# Nanobody design against a Microvirga antitoxin-domain protein

The target is the antitoxin Xre/MbcA/ParS-like toxin-binding domain-containing protein from Microvirga.

Target sequence: MSETFTPYTKTHTDLLLEKAIIHLDSQINGLRSLKGSGPEIAAVIGKAHEVFGDLGALWLVRHNQVLQSVPLDIILQGKMDRVLQLLSQIEYGVYI

Starting nanobody (both chains numbered sequentially): QVQLVESGGGSVQAGGSLRLSCAASGSLSSFKLLAWFRQAPGKGREGVAVIGRNINYADAVKGRFTISQDNAKNTLYLQMNSLKPEDTAMYYCAASKGYPFYVGIVGPEDMDYWGQGTQVTVSS

Co-folded model of the target and the binder:
């Protein structure tokens, strides 16, 4: 009786790596697009740094499940208040 | 580099109290999160109490333990009352300079700095 387990192949693991690389490339491009931004965006970058520390800007360019979007995209749609509300929820929502 | 050093551990009978201290070489007020974790033999490191914008406790210790911070003494405390044998563990203080990217339960992976721990043993 043969088993039914399917081991990962080299091609499957290369595809998994490609997905991760694509996600990182998207985040890098998002970060680059923030360089030289006006004062409103600079303030949000500063707030993210204050909340999360040195790599806080990564939060702005990653998909967020609560927003169901990238925070930067929400800001560019003119809905910065939603992003600021979520940052407050994160600061006050630390459980252990 | 910040150093954290715990003290105040020891042996106590069930129902007793202990107060743990965590001395920091750098300013405690520079951290966004200050926490106590514990690790029982053969188990993973689990959270006990955290100070961020609010103070929160693990369910198992809520009402019995109190985390506090004295910035003048640059010391984090854990007051442990009504101790039970299941509280027996190595207790660690921990700190982070930033909040996690999420709302929810923080774990050991969210902490930047750790003490070496102090043993608490509660006998029945």
């Amino acid at each position: 009786m043969s088993e039914t387990f399917t081991p990962y192949t080299k091609t499957h693991t290369d595809l998994l790596l490609e997905k991760a690389i694509i996600h990182l490339d998207s985040q890098i491009n998002g970060l680059r697009s923030l360089k030289g931004s006006g004062p409103e965006i600079a303030a949000v970058i500063g707030k993210a740094h204050e909340v999360f520390g040195d790599l806080g800007a990564l939060w702005l360019v990653r998909h967020n499940q609560v927003l169901q979007s990238v925070p930067l995209d929400i800001i560019l749609q003119g809905k910065m208040d939603r992003v600021l509300q979520l940052l407050s929820q994160i600061e006050y929502g630390v459980y252990i | 580099q910040v150093q954290l050093v715990e003290s105040g551990g020891g042996s106590v009978q069930a129902g007793g109290s202990l107060r743990l201290s965590c001395a920091a070489s750098g300013s405690l007020s520079s951290f966004k999160l200050l926490a106590w974790f514990r690790q029982a033999p053969g188990k993973g490191r689990e959270g006990v109490a955290v100070i961020g914008r609010n103070i929160n406790y693990a369910d198992a210790v809520k009402g019995r333990f109190t985390i506090s911070q004295d910035n003048a003494k640059n010391t984090l405390y854990l007051q442990m009352n009504s101790l039970k044998p299941e509280d027996t563990a190595m207790y660690y203080c921990a700190a982070s300079k930033g909040y996690p990217f999420y709302v929810g339960i923080v774990g050991p992976e969210d902490m930047d700095y750790w003490g070496q721990g102090t043993q608490v043993t509660v006998s029945s």

All structures and effects on binding described here come from computation, not from experiment.

## N56->L / V106->Y

N56->L / V106->Y is strongly disfavored by the calculation. In the parent, CDR2 residue N56 hydrogen-bonds to the backbone of target V94, while V106 in CDR3 rests against target V94 and I96. Leucine cannot form that bond, and tyrosine may be too bulky, but the candidate has no reliable pose to confirm either explanation.

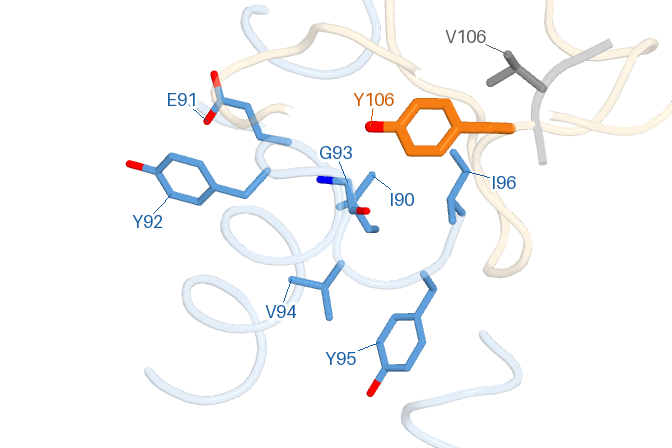
V106->Y near target V94, Y95 and I96, with the old side chain gray, the new one orange and target residues blue. Here and below, any dashes link polar atoms that lie close in one sampled model; the text goes by what most predictions agree on, which may be fewer bonds.

## A35->W / G98->E

A35->W / G98->E comes out far behind in the prediction. A35 in CDR1 only grazes target I96, and G98 in CDR3 skims target V51, F52 and G53. No dependable placement emerges for the candidate. Both mutations enlarge very small residues, so crowding is a plausible cause.

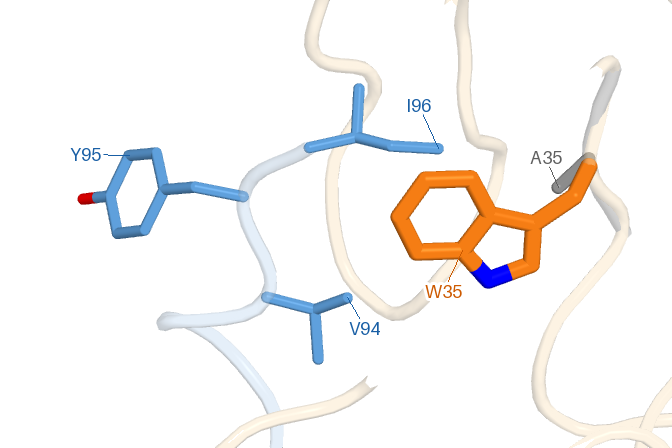
A35->W overlaid on the parent's pose, beside target V94, Y95 and I96.

## G98->T / F101->Y

The calculation disfavors G98->T / F101->Y. The binder's T98 gains contact with target F52. However, F101 in CDR3 lay against target F52, W59 and R62, with a backbone hydrogen bond to W59, and Y101 keeps only the F52 contact. The added hydroxyl may suit this largely nonpolar site poorly, though threonine could also shift the loop.

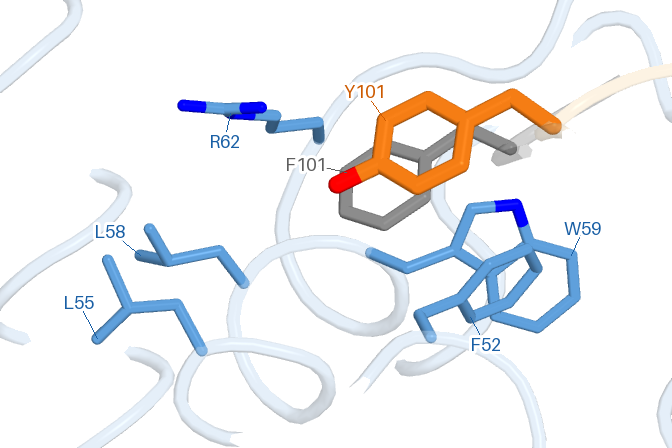
F101->Y among target F52, L58, W59 and R62.

## Y57->I / G98->L

Y57->I / G98->L falls well behind the parent in the prediction. Y57 in CDR2 only brushes target I96, and the binder's G98 is marginal to the interface too. With no trustworthy pose, contacts do not explain the loss. CDR3 may depend on glycine's small size or flexibility.

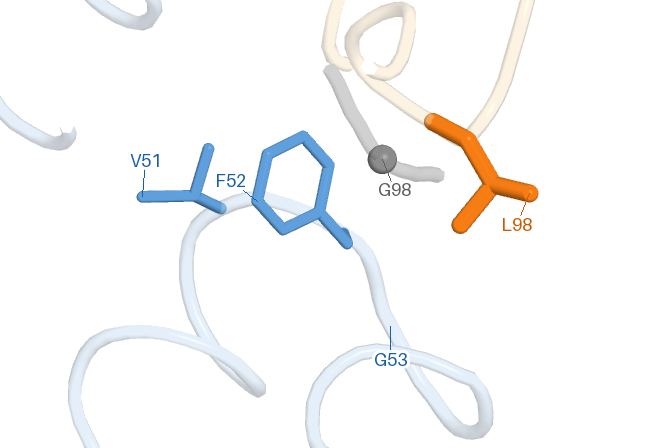
G98->L next to target V51, F52 and G53.

## A35->S / N54->R

A35->S / N54->R is favored by the calculation and becomes the parent. The binder's S35 stays at the fringe of target I96. In CDR2, N54 gives up a hydrogen bond to the backbone of target Y92, and R54 lies against that residue instead. Arginine's long chain and flat, charged tip can pair well with an aromatic ring, although neither mutation is tested alone.

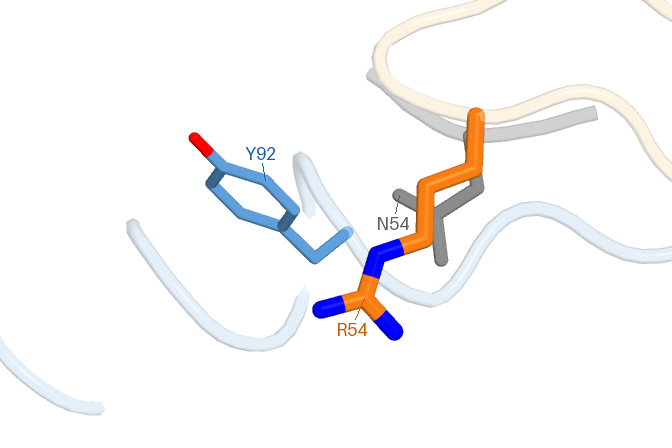
N54->R beside target Y92.

## R54->V / V106->N

The prediction puts R54->V / V106->N far behind, without a credible pose. Valine probably cannot reach target Y92 as the binder's R54 does. Asparagine places a polar amide where the binder's V106 meets target V94 and I96, nonpolar residues that offer it no side-chain hydrogen bonds.

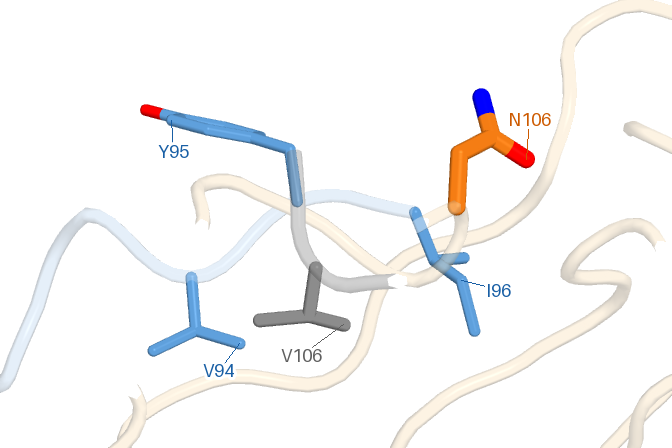
V106->N superimposed on the parent's pose, with target V94, Y95 and I96.

## L33->G / Y99->K

L33->G / Y99->K is heavily disfavored by the calculation. L33 in CDR1 and Y99 in CDR3 both press against target V94, and Y99 also covers target V51 and E91. The candidate's placement is uncertain. Lysine could in principle pair with E91, but losing both the leucine and the ring likely strips away much of the cover around V94.

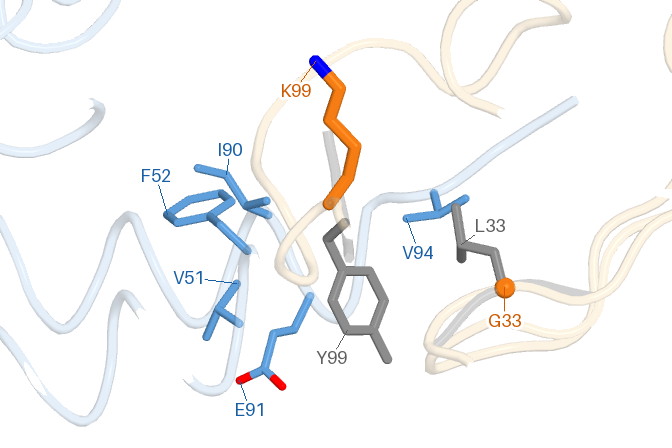
Y99->K and L33->G laid onto the parent's pose, near target V51, E91 and V94.

## N56->L / Y102->F

With N56->L / Y102->F, the candidate comes out far behind in the prediction and cannot be placed reliably. Y102 in CDR3 has only a glancing contact with target I90 and loses just a hydroxyl. Both candidates carrying L56 fare badly, which suggests, without isolating it, that the binder's N56 matters for its hydrogen bond to the target backbone.

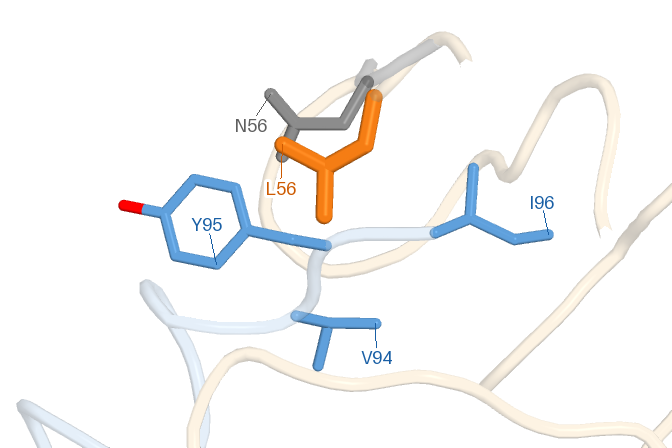
N56->L overlaid on the parent's pose, by target V94, Y95 and I96.

## L33->Q / I105->V

The calculation strongly disfavors L33->Q / I105->V. Glutamine brings a polar group to the binder site facing target V94, and valine shortens the CDR3 side chain that meets target I96. Either could weaken the nonpolar fit, but the pose is too uncertain to tell.

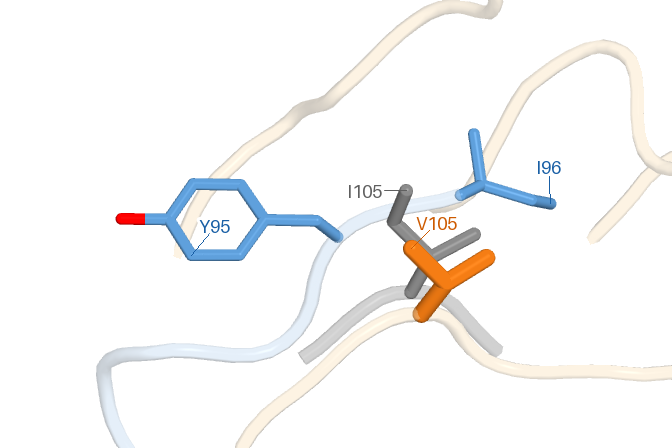
I105->V near target Y95 and I96.

## Y99->F / I105->K

Y99->F / I105->K comes out ahead in the prediction, and both mutations carry forward. The binder's F99 retains the contacts with target V51, E91 and V94 and the backbone hydrogen bond to V51, so the hydroxyl appears dispensable. K105 reaches target Y95 as well as I96, perhaps through its long aliphatic stem. The pair gains even though binder V103 and G104 lose their contacts with target G93.

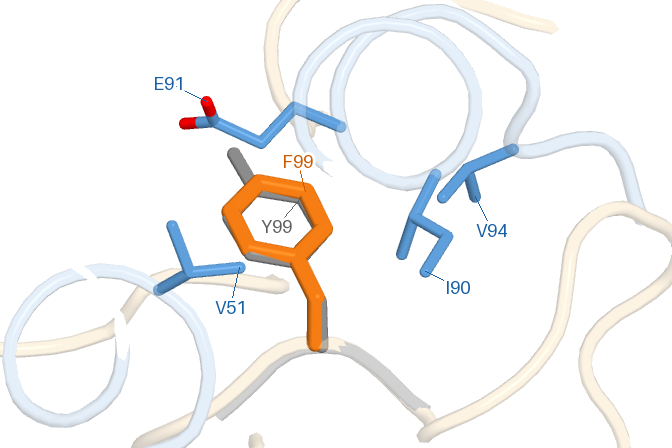
Y99->F against target V51, I90, E91 and V94.

## L33->D / F101->V

L33->D / F101->V is disfavored by a wide margin in the calculation, and no convincing pose results. Aspartate would bury a charge against target V94. The parent's F101 now spans target F52, L58, W59 and R62, a surface that valine is probably too small to fill.

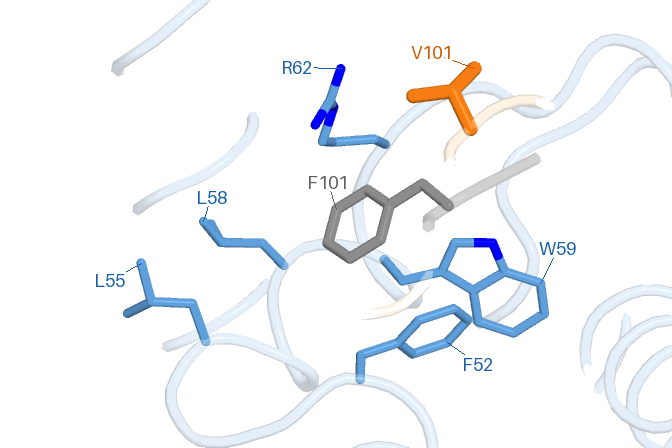
F101->V placed on the parent's pose, amid target F52, L58, W59 and R62.

## F99->L / F101->S

In the prediction, F99->L / F101->S lands far behind. These mutations remove the CDR3 rings that face target V51 and V94 on one side and target F52 and W59 on the other. The pose is unreliable, but leucine lacks a flat face and serine offers little nonpolar surface, so both sites plausibly suffer.

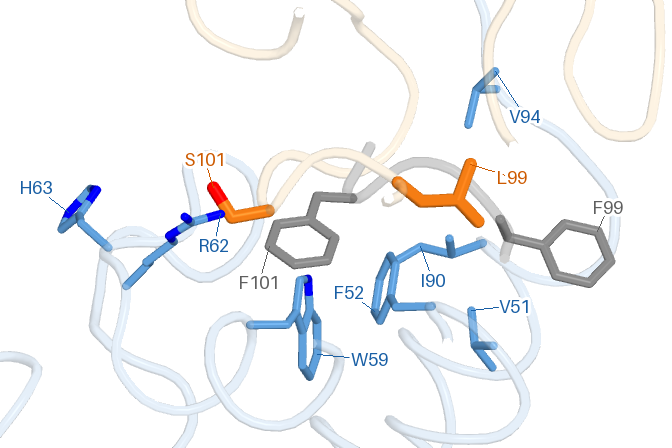
F101->S and F99->L near target V51, F52, W59 and V94.

## Y57->M / P100->T

Y57->M / P100->T is sharply disfavored by the calculation and has no settled pose. The binder's Y57 makes only slight contact with target I96, as P100 does with target F52 and I90, so contacts explain little. Proline may hold CDR3 in the shape that presents the neighboring F99 and F101.

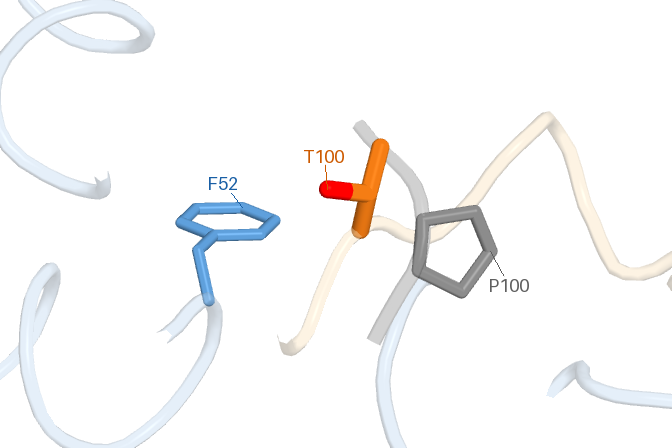
P100->T superimposed on the parent's pose, beside target F52.

## F101->N / G104->R

F101->N / G104->R comes out a long way behind in the prediction. The binder's N101 keeps its contact and backbone hydrogen bond with target W59 but loses F52, L58 and R62. R104 lacks glycine's backbone hydrogen bond to target Y95, and binder V106 loses its packing against target V94 and I96. A new contact from binder Y102 to target Q65 apparently cannot compensate.

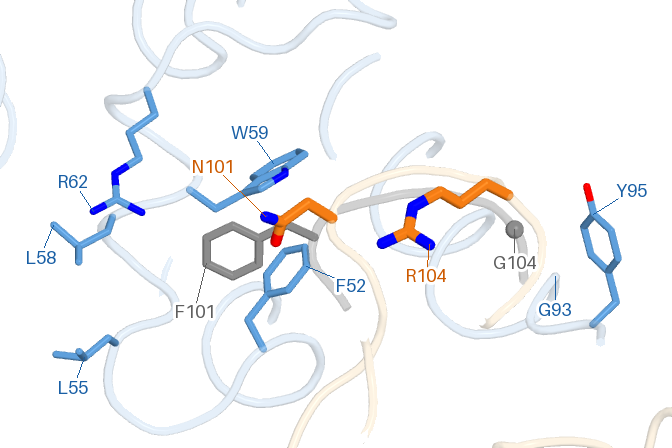
F101->N and G104->R with target F52, W59, R62 and Y95.

## V103->S / G104->Y

The calculation weighs heavily against V103->S / G104->Y. In CDR3, S103 drops valine's contacts with target Q89 and I90. Y104 takes them over, adds target G93 and Y95, and preserves the backbone bond to Y95. Elsewhere, binder L33 and V50 lose target V94, though P100 gains it, and F101 loses target R62. The new ring seems to gain local contact by disturbing the wider fit.

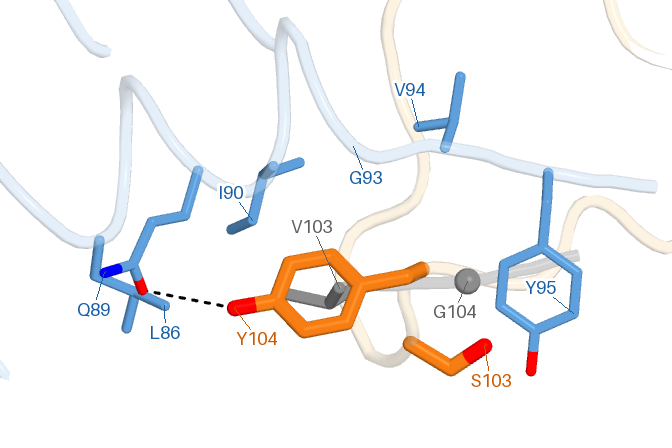
G104->Y and V103->S near target Q89, I90, G93 and Y95.

## P100->Y / K105->Y

P100->Y / K105->Y trails the parent badly in the prediction, with no dependable placement. CDR3 again loses its proline, and a rigid ring replaces the flexible lysine lying along target Y95 and I96. A change in loop shape or crowding could be responsible.

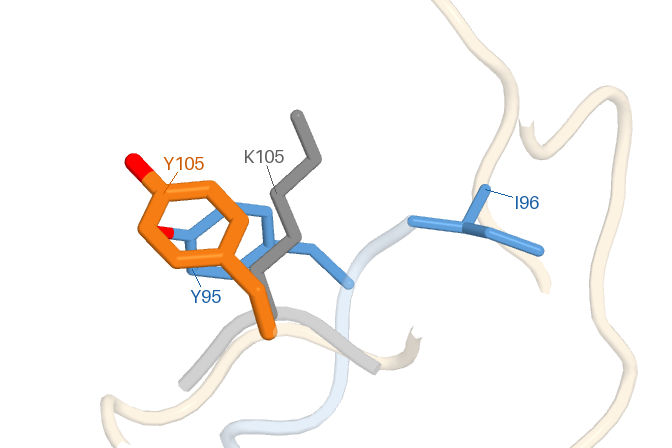
K105->Y laid onto the parent's pose, next to target Y95 and I96.

## K32->Q / R53->S

K32->Q / R53->S is strongly disfavored by the calculation. In the parent, K32 in CDR1 hydrogen-bonds to the backbone of target E50, while R53 in CDR2 forms a salt bridge with target E91 and leans on Y92. The candidate's pose is uncertain, but removing positive charge opposite these glutamates is a likely cost.

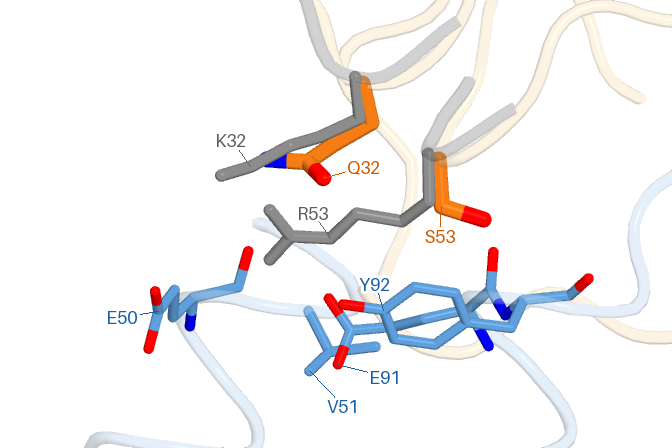
R53->S and K32->Q overlaid on the parent's pose, with target E50, E91 and Y92.

## Y57->I / S96->R

The prediction places Y57->I / S96->R ahead, making it the new parent. Neither I57 nor CDR3's R96 touches the target consistently, so any benefit is probably indirect. Binder N56 moves its hydrogen bond from the backbone of target V94 to that of I96, and binder K32 loses its bond to the backbone of target E50. Since I57 is tolerated here, G98->L looks the likelier cause of the earlier Y57->I / G98->L result.

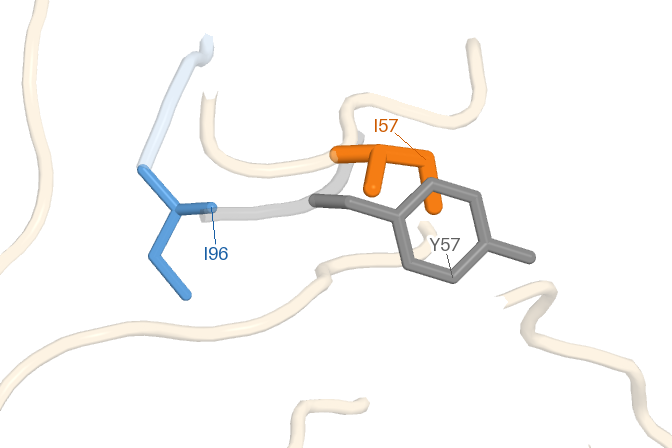
Y57->I near target I96.

## L33->F / F99->L

L33->F / F99->L comes out far behind in the prediction, and the parent is retained. The binder keeps a leucine and a phenylalanine around target V94, but in swapped positions, and no reliable pose is found. This suggests that shape matters here as well as hydrophobicity.

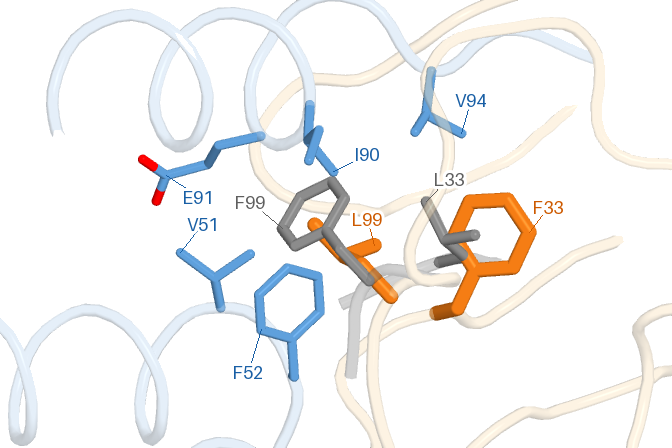
F99->L and L33->F near target V51, E91 and V94.

## The resulting design

The best design carries A35->S / N54->R / Y57->I / S96->R / Y99->F / I105->K. It comes out far ahead of the starting nanobody in the prediction, with a confidently modelled interface.

Final sequence: QVQLVESGGGSVQAGGSLRLSCAASGSLSSFKLLSWFRQAPGKGREGVAVIGRRINIADAVKGRFTISQDNAKNTLYLQMNSLKPEDTAMYYCAARKGFPFYVGKVGPEDMDYWGQGTQVTVSS

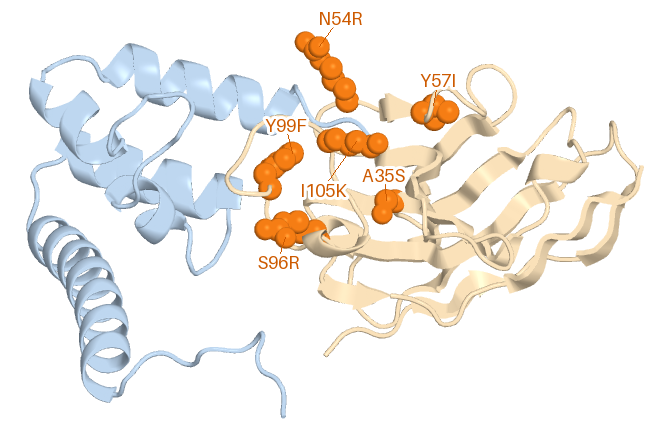
The whole final complex, with the target pale blue, the binder pale orange and side chains that differ from the start as orange spheres.

## What the predictions favor against this target

The predictions favor a close nonpolar fit around the target's C-terminal V94, Y95 and I96. Binder L33, V50, F99 and V106 surround V94, while framework F37 joins V50, K105 and V106 at I96. The backbones of binder G104 and V106 hydrogen-bond to target Y95, and N56 supplies an amide for the target's backbone.

The target's helices call for aromatic rings in CDR3: phenylalanine at 99 against target V51, E91 and V94, and at 101 against target F52, L58, W59 and R62. Binder V103 covers target Q89 and I90. Long, basic side chains suit the edges, where binder K32 and R53 form salt bridges with target E50 and E91, respectively, and R54 lies against target Y92.

Because mutations come in pairs, individual effects remain inferences. The calculations argue against replacing binder L33, N56 or F101, losing the ring at 99, or putting polar or bulky residues at 106. They also favor keeping binder G98, P100 and G104, which probably shape CDR3, and the positive charges facing the target's glutamates.